# A nanobody against a Sel1 repeat protein from Thalassiosira oceanica

The starting design was a 117-residue nanobody that lay against a largely helical surface, touching it with all three CDR loops and several framework residues. Its target was a Sel1 repeat family protein from Thalassiosira oceanica, possibly just one domain of the full protein. Every structure and binding outcome described here was computed, and none was measured.

Target sequence: MAKAFRHFEEAAMSGHVPARYKLGYMECEAGNYDLALQHWMIAAKMGEENSLNLVKSLFVAGLATKADYAAALRGYQSAIEEMSSPDRDKAENIGS

Starting nanobody: QVQLQESGGGLVQAGGSLRLSCAASGSIDSFKILGWYRQAPGKQRELVAVIIEDFILYADSVKGRFTISRDNAKNTVYLQMDSLRPEDTAVYYCNAADGDENFTRYWGQGTQVTVSS

Computed backbone of the complex, before any changes:
């Protein structure tokens, strides 16, 4: 038990996206739903699909707003587009 | 289409307990969201408790008093309500939403809970 908590804390302090998802889980278990949502929104905006799906589920359940989900979705899509769009950099270099 | 049927409502004195059951006509294994909501007269429906995948969340007003659970083998969701208060008086609705693209939602018809002073 103590080793698992220390491991998650260490990973979260390093900024790993999967660790941030787990921080949201820990806050949720503690009843801190606003903090949990914040962690999952951040992870979703960094391109973590499980966190985006969770924000959507919270919206459907009435625990997140439509604006929360829309912001998470916009951030997710931007992150995915940036990661999967190397041709954009090539187009800028080539010019007209 | 899945049908949901609540039972276990009734009249109880403050401080008492009730257990609500929500029987589904089909498997609940695939539902991403299973929950209980309530609506008091003249008020909007509000969340009471919800299971989202592996997470359980409660409204602040019921934390420590209510417990949601599920039995997949019986396709049933439960709400154990302890330390009941008059402000818990409402119609309680079972809700399920699957995890498909549209998050199709299913509602029961409701069961009345009345908590007397």
């Amino acid at each position: 038990m103590a080793k698992a908590f220390r491991h998650f804390e260490e990973a979260a302090m390093s900024g790993h996206v999967p660790a941030r998802y787990k921080l949201g889980y820990m806050e949720c278990e503690a009843g801190n739903y606003d903090l949990a949502l914040q962690h999952w929104m951040i992870a979703a905006k960094m391109g973590e699909e499980n966190s985006l799906n969770l924000v959507k589920s919270l919206f459907v359940a009435g625990l997140a707003t439509k604006a929360d989900y829309a912001a998470a979705l916009r951030g997710y899509q931007s992150a995915i587009e940036e990661m999967s769009s190397p041709d954009r950099d090539k187009a800028e270099n080539i010019g007209s | 289409q899945v049908q949901l049927q609540e039972s276990g409502g009734g009249l109880v004195q403050a401080g008492g307990s009730l257990r609500l059951s929500c029987a589904a006509s089909g498997s609940i294994d695939s539902f991403k969201i299973l929950g209980w909501y309530r609506q008091a007269p003249g008020k909007q429906r509000e969340l009471v408790a919800v299971i989202i995948e592996d997470f359980i969340l409660y409204a602040d007003s019921v934390k420590g008093r209510f417990t949601i659970s599920r039995d997949n083998a019986k396709n049933t969701v439960y709400l154990q309500m302890d330390s009941l208060r008059p402000e818990d008086t409402a119609v309680y609705y079972c809700n399920a939403a699957d995890g498909d693209e549209n998050f199709t939602r299913y509602w029961g018809q409701g069961t009345q809970v009345t908590v007397s002073s």

Residues are numbered sequentially along each chain, without an antibody numbering scheme. In CDR2, the nanobody's Ile52, Phe55 and Leu57 covered a mostly hydrophobic patch that included the target's Tyr25, Cys28, Tyr33, Trp40 and Leu58. Ile33 of CDR1 and Phe103 and Arg105 of CDR3 gathered around the target's Val60. From the framework, Leu47 touched the target's Leu63, while Tyr37 and Lys63 hydrogen-bonded to the backbone of the target's Ala61 and Gly31, respectively.

Each variant carried one mutation and was compared with the incumbent, the best design up to that point.

## The surface around the target's Val60 and Leu63

The first variant put histidine in place of the nanobody's Val50, a CDR2 residue that only grazed the target's Ala61 and Leu63. The mutation was computed to be highly unfavorable, and the nanobody could no longer be placed reliably. The valine's light contact may have concealed a tight space, ill suited to a larger, polar ring.

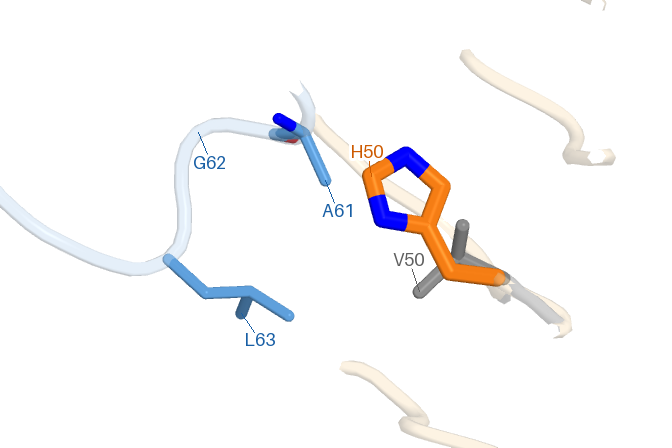
Histidine (orange) in place of the nanobody's Val50 (gray), with the variant laid onto the earlier design's pose and the target's Ala61, Gly62 and Leu63 in blue. In every panel, a dashed line is a polar contact in that particular model; the description keeps to bonds found in a majority of the models.

In CDR1, arginine was tried in place of Ile33, which rested against the target's Ser57 and Val60. The modelled interface deteriorated sharply, leaving no trustworthy binding geometry. A long, charged side chain was probably a poor substitute for a compact hydrocarbon here, and the target's nearby Lys56 may have repelled it.

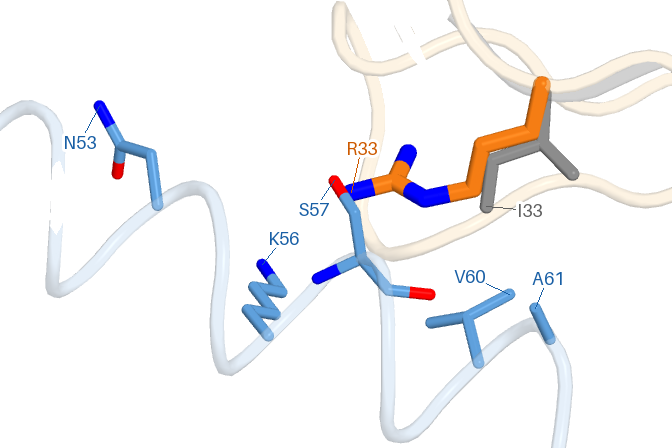
Arginine in place of Ile33, with the variant laid onto the earlier design's pose, near the target's Asn53, Lys56, Ser57, Val60 and Ala61.

## The rim at the target's Tyr33

The nanobody's Tyr58, in CDR2, hydrogen-bonded through its backbone to the target's Tyr33. Isoleucine in its place was predicted to destabilize the complex, and the docking became uncertain. A backbone bond needs no particular side chain, so the cause was unclear, although branching close to the main chain might have disturbed the local geometry.

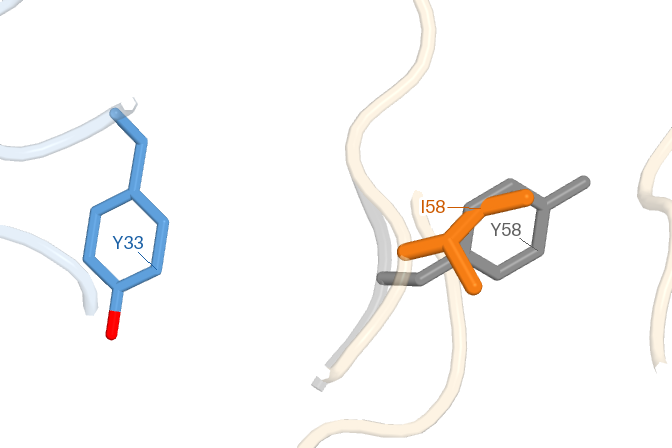
Isoleucine in place of the nanobody's Tyr58, beside the target's Tyr33.

## CDR3 and the target's Val60

Valine in place of the nanobody's Phe103 removed a ring that touched the target's Lys56 and Val60. The modelled interface was about as good as before. The valine kept the contact with Val60 and lost the one with Lys56, suggesting that the ring's extra reach contributed little. The starting design remained the incumbent.

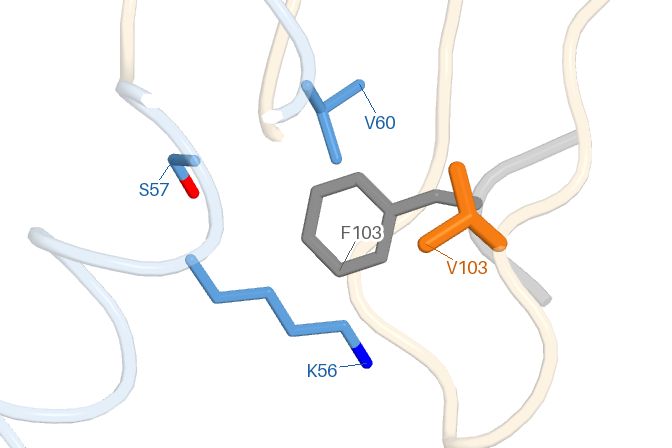
Valine in place of Phe103, with the target's Lys56, Ser57 and Val60.

Two positions along, phenylalanine went in place of Arg105, which donated a hydrogen bond to the backbone of the target's Val60. This was predicted to destabilize the complex severely, and no dependable arrangement of the two proteins emerged. A rigid, nonpolar ring may have fitted badly where a flexible, polar chain had been, but the result could not separate that from the loss of the bond.

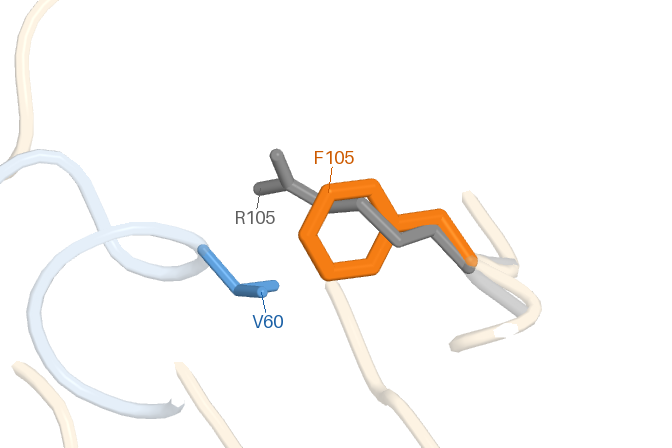
Phenylalanine in place of Arg105, with the variant laid onto the earlier design's pose, beside the target's Val60.

## The patch around the target's Trp40

The next variant had leucine in place of Phe55, the CDR2 residue that lay against the target's Tyr25, Cys28, Trp40 and Leu54. The modelled interface improved greatly, and this variant became the incumbent. Leucine gave up the target's Leu54 but held the other contacts, and the nanobody's neighboring Asp54 gained a hydrogen bond to the target's Tyr25. The smaller side chain probably still filled the patch while letting the loop settle into a better position.

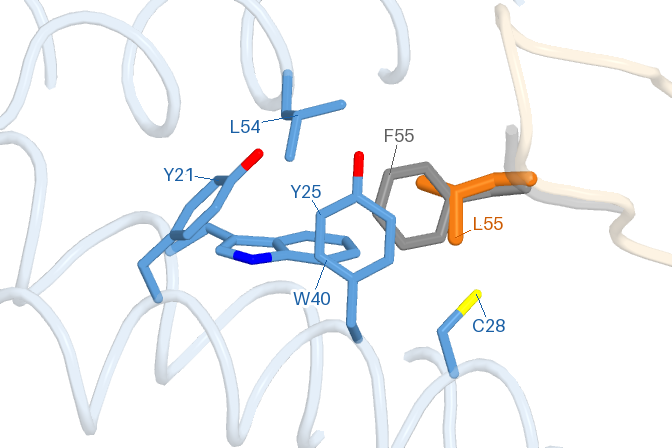
Leucine in place of Phe55, among the target's Tyr21, Tyr25, Cys28, Trp40 and Leu54.

## The flanks at the target's Val60 and Tyr33

With Leu55 now present, phenylalanine was again put in place of the nanobody's Arg105, which in this incumbent both leaned on the target's Val60 and hydrogen-bonded to its backbone. The mutation was computed to be unfavorable, though less drastically than before. The ring touched Val60 without making the bond. The better-fitting CDR2 may have kept the nanobody docked despite an awkward side chain.

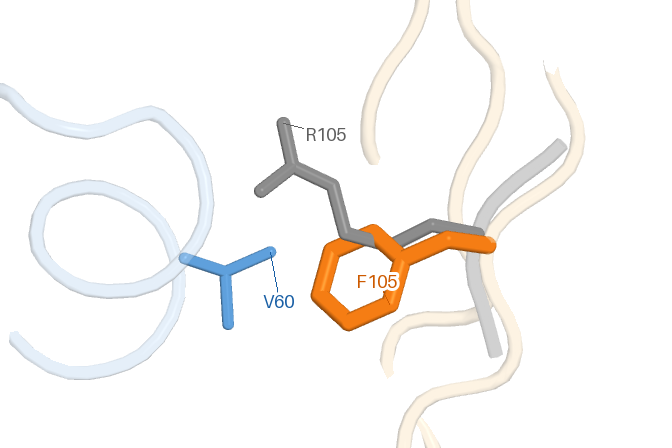
Phenylalanine in place of Arg105, next to the target's Val60.

Back in CDR2, isoleucine was tried in place of Leu57, which sat among the target's Cys28, Tyr33 and Leu63. Predicted stability hardly moved. Isoleucine reached the same residues, so the site seemed to accept either shape of a medium-sized aliphatic side chain. The incumbent kept its leucine.

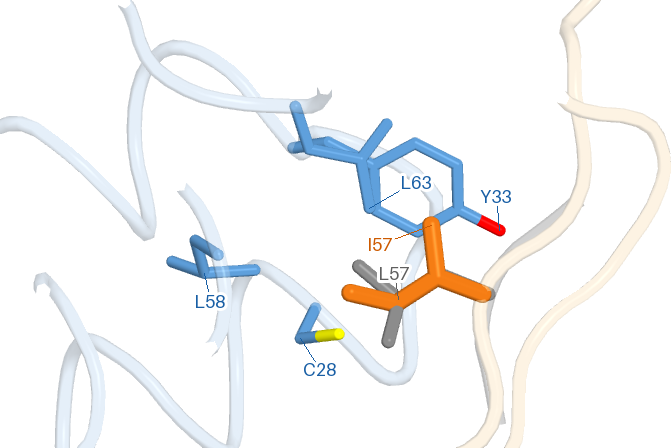
Isoleucine in place of the nanobody's Leu57, with the target's Cys28, Tyr33, Leu58 and Leu63.

Glycine in place of the nanobody's Tyr58 stripped the side chain from the residue whose backbone bonded to the target's Tyr33. This was computed to be neutral and was not carried forward. The hydrogen bond survived, indicating that the ring was dispensable here. The earlier isoleucine result may therefore have reflected what was added, although it came from a design that still had Phe55.

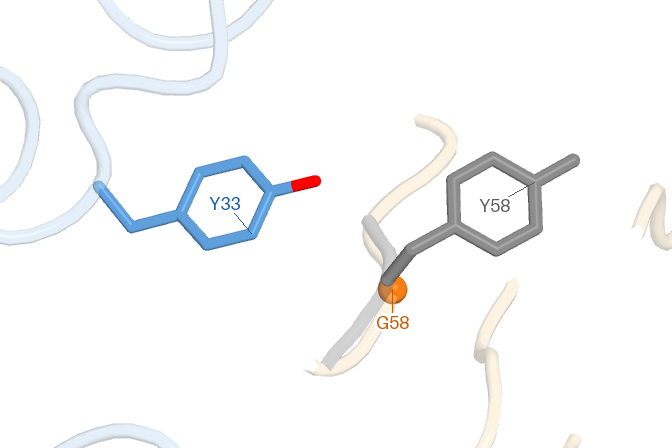
Glycine in place of the nanobody's Tyr58, beside the target's Tyr33.

In CDR3, leucine took the place of Arg105, with its contact and hydrogen bond to the target's Val60. The modelled interface neither improved nor deteriorated appreciably, and arginine stayed. Leucine made no hydrogen bond and only brushed Val60. The bond thus appeared unnecessary in this incumbent, which pointed to the ring itself as phenylalanine's likely problem.

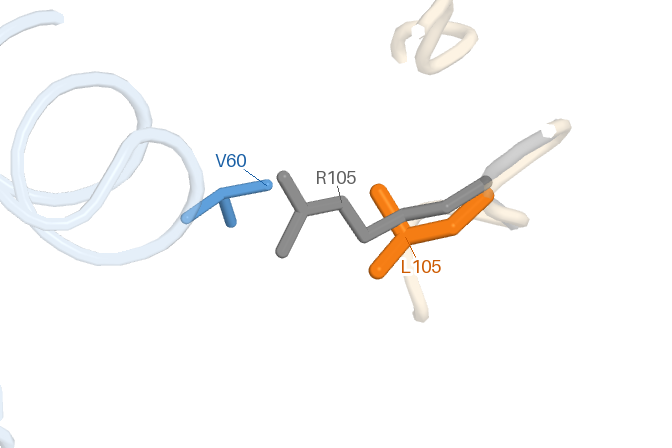
Leucine in place of Arg105, near the target's Val60.

Another variant carried tyrosine in place of the nanobody's Leu57, between the target's Cys28, Tyr33 and Leu63. It was predicted to destabilize the complex. The ring kept those contacts and also reached the target's Leu58, but the nanobody's Asp54 lost its hydrogen bond to the target's Tyr25. The added bulk probably nudged CDR2 out of position, at a cost the new contact did not repay.

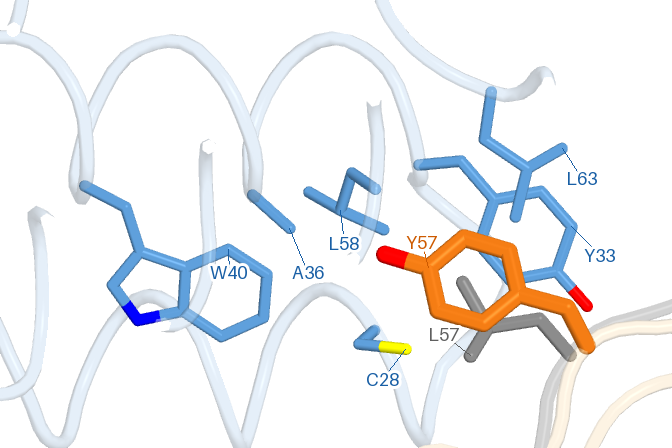
Tyrosine in place of the nanobody's Leu57, with the target's Cys28, Tyr33, Ala36, Trp40, Leu58 and Leu63.

Glutamine was then put in place of the nanobody's Arg105, which still touched the target's Val60 and bonded to its backbone. The mutation was computed to be favorable and joined Leu55 in a new incumbent. Glutamine lay against Val60 without the hydrogen bond, so the contacts did not explain the gain. A flexible, uncharged, polar side chain may simply have suited this spot better than a charge, a ring or a branched hydrocarbon.

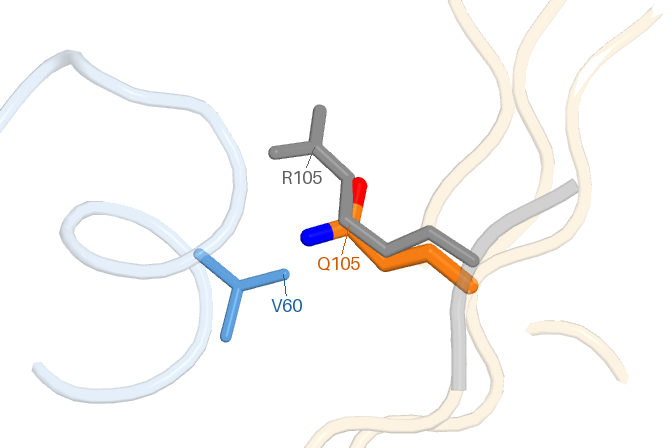
Glutamine in place of Arg105, against the target's Val60.

In CDR1, valine in place of Ile33 shortened the side chain that met the target's Ser57 and Val60. The predicted stability of the complex was essentially unchanged. Valine kept both contacts, and both it and the nanobody's Leu47 now touched the target's Ala61. These additions brought no evident benefit, and the incumbent retained isoleucine.

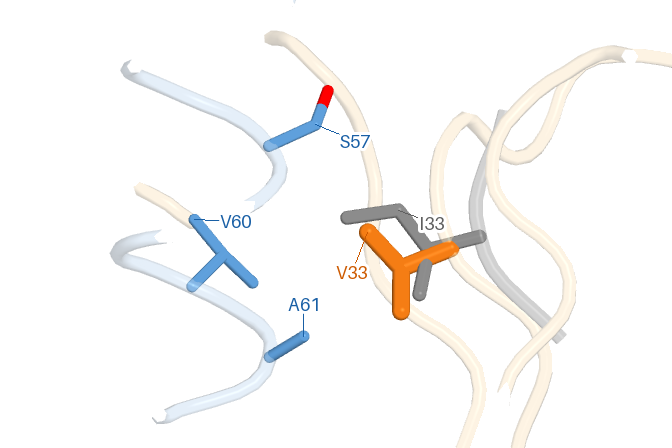
Valine in place of the nanobody's Ile33, with the target's Ser57, Val60 and Ala61.

## CDR2 around the target's Cys28

Alanine was put in place of the nanobody's Leu55, which contacted the target's Tyr25, Cys28 and Trp40. The modelled interface deteriorated badly. Alanine reached only Tyr25, and the hydrogen bond from the nanobody's Asp54 to that tyrosine disappeared. Taken with the phenylalanine result, this suggested an optimum in size: a methyl group left the patch underfilled, a ring crowded it, and leucine fell between them.

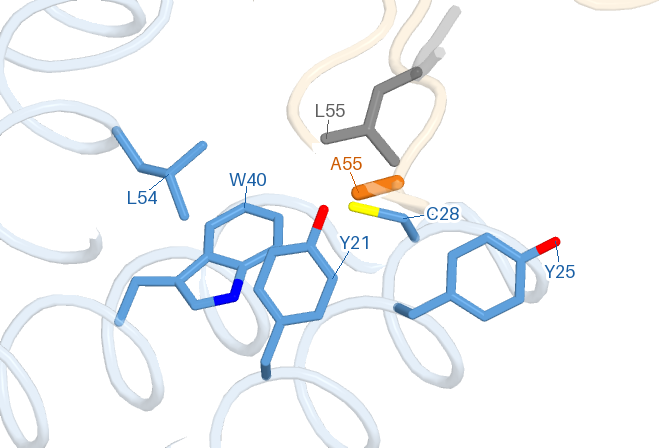
Alanine in place of Leu55, among the target's Tyr21, Tyr25, Cys28, Trp40 and Leu54.

Arginine in place of the nanobody's Leu57 brought a charge to the site formed by the target's Cys28, Tyr33 and Leu63. This was computed to be unfavorable. Arginine touched Tyr33 and Leu63 but not Cys28, and the nanobody's Tyr58 lost its backbone bond to the target's Tyr33. As with tyrosine, a longer side chain seemed to unsettle a neighbor's hydrogen bond, and the nonpolar surroundings probably offered the charge little.

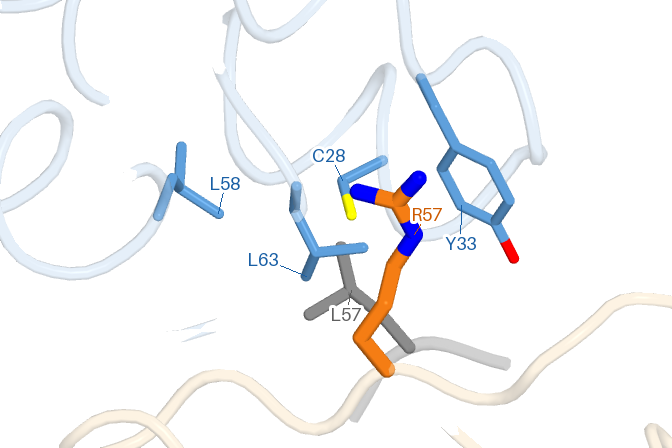
Arginine in place of the nanobody's Leu57, with the target's Cys28, Tyr33, Leu58 and Leu63.

## The helix bearing the target's Lys56 and Ser57

Gly99, in the nanobody's CDR3, had no consistent contact with the target. Isoleucine in its place was predicted to stabilize the complex, giving a new incumbent with Leu55, Ile99 and Gln105. The side chain lay against the target's Asn53, Lys56 and Ser57, and its backbone hydrogen-bonded to Lys56. It probably covered unused helix surface, including the hydrocarbon stem of the lysine, and may also have stiffened the loop.

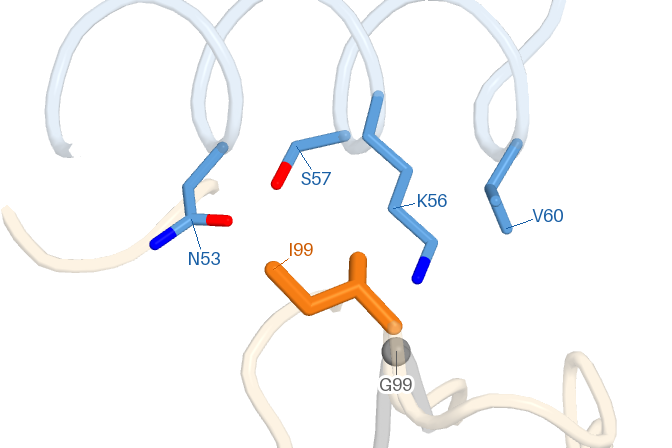
Isoleucine in place of Gly99, with the target's Asn53, Lys56, Ser57 and Val60.

## CDR2 and CDR1 along the target's helices

On this incumbent, tyrosine was again tried in place of the nanobody's Leu57, which still contacted the target's Cys28, Tyr33 and Leu63. The mutation was computed to be strongly unfavorable. The ring missed Cys28, and the target's Tyr33 lost both its bond to the backbone of the nanobody's Tyr58 and its contact with the nanobody's Lys63. The damage differed from the earlier case, but again suggested that the ring displaced its neighbors.

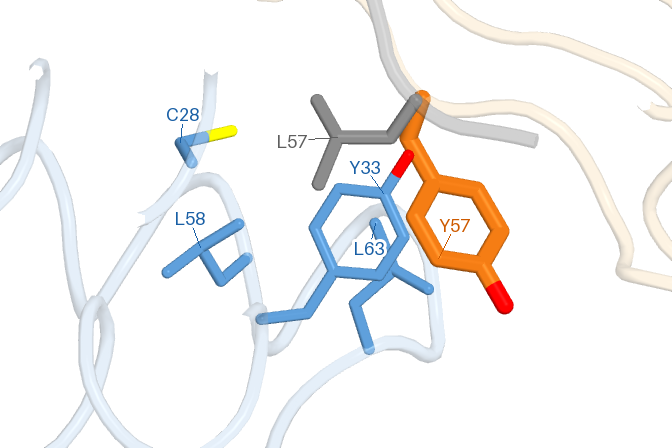
Tyrosine in place of the nanobody's Leu57, shown with the target's Cys28, Tyr33, Leu58 and Leu63.

Valine in place of the nanobody's Ile33, against the target's Ser57 and Val60, was also repeated. The modelled interface came out level with the incumbent's, so isoleucine stayed. Valine held both contacts, while the nanobody's Leu47 reached the target's Ala61 and its Phe103 reached the target's Tyr69. The backbone bond from Ile99 to the target's Lys56 was lost, however, and these small shifts may have cancelled out.

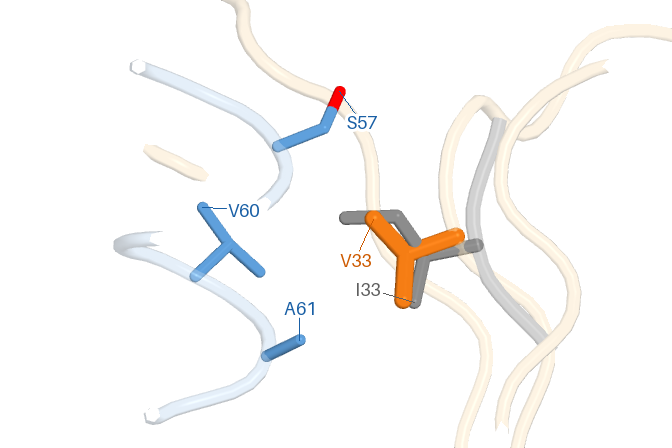
Valine in place of the nanobody's Ile33, beside the target's Ser57, Val60 and Ala61.

Lysine in place of the nanobody's Glu53 reversed the charge of a CDR2 residue with no persistent target contact. This was predicted to destabilize the complex greatly. The nanobody docked differently, with the lysine against the target's Glu29. Attraction between those charges may have drawn it into a poorer arrangement, or the glutamate may have helped shape the loop; the contacts did not settle which.

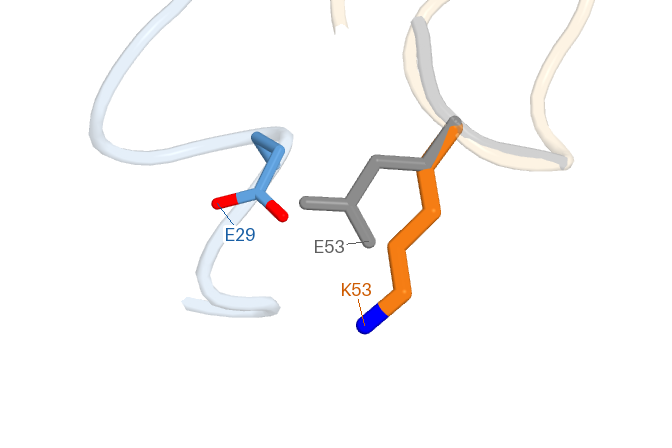
Lysine in place of Glu53, with the old binder laid onto the new pose and the target's Glu29 drawn.

## The complex as a whole

The best design carried leucine in place of Phe55, isoleucine in place of Gly99 and glutamine in place of Arg105. Its interface was modelled with confidence and computed to be far more favorable than the starting one.

Final nanobody: QVQLQESGGGLVQAGGSLRLSCAASGSIDSFKILGWYRQAPGKQRELVAVIIEDLILYADSVKGRFTISRDNAKNTVYLQMDSLRPEDTAVYYCNAADIDENFTQYWGQGTQVTVSS

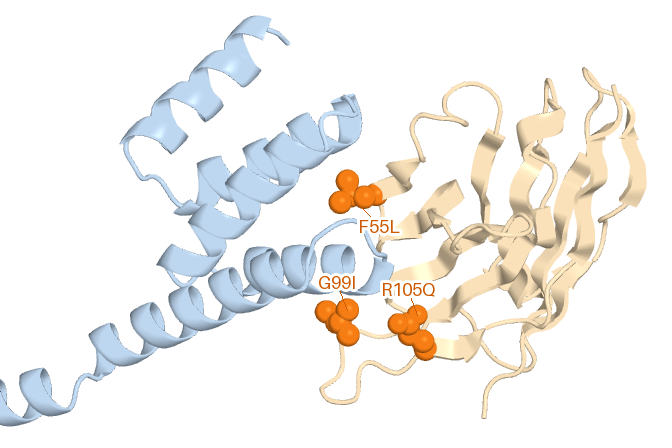
The whole final complex, with the target in pale blue, the nanobody in pale orange and the side chains that differ from the start as orange spheres.

For this target, the predictions favored medium-sized aliphatic side chains in CDR2. That meant leucine at nanobody position 55, against the target's Tyr25, Cys28 and Trp40, and leucine or isoleucine at 57, against the target's Cys28, Tyr33 and Leu63. The best design also had hydrogen bonds from its Asp54 to the target's Tyr25 and from its Tyr58 backbone to the target's Tyr33. Its Tyr37, Leu47, Ile52 and Lys63 made contacts too, but were never varied.

Along the target's helix from Asn53 to Val60, the predictions favored isoleucine at nanobody position 99 and either isoleucine or valine at 33, and accepted phenylalanine or valine at 103. Glutamine did best at 105, even though it had no steady target contact in the final model.

Among nanobody substitutions, the predictions argued against histidine at 50, arginine at 33 or 57, lysine at 53, phenylalanine or alanine at 55, tyrosine at 57, isoleucine at 58 and phenylalanine at 105. Overall, they favored side chains that filled their sites without disturbing the hydrogen bonds that CDR2 made to the target's two tyrosines.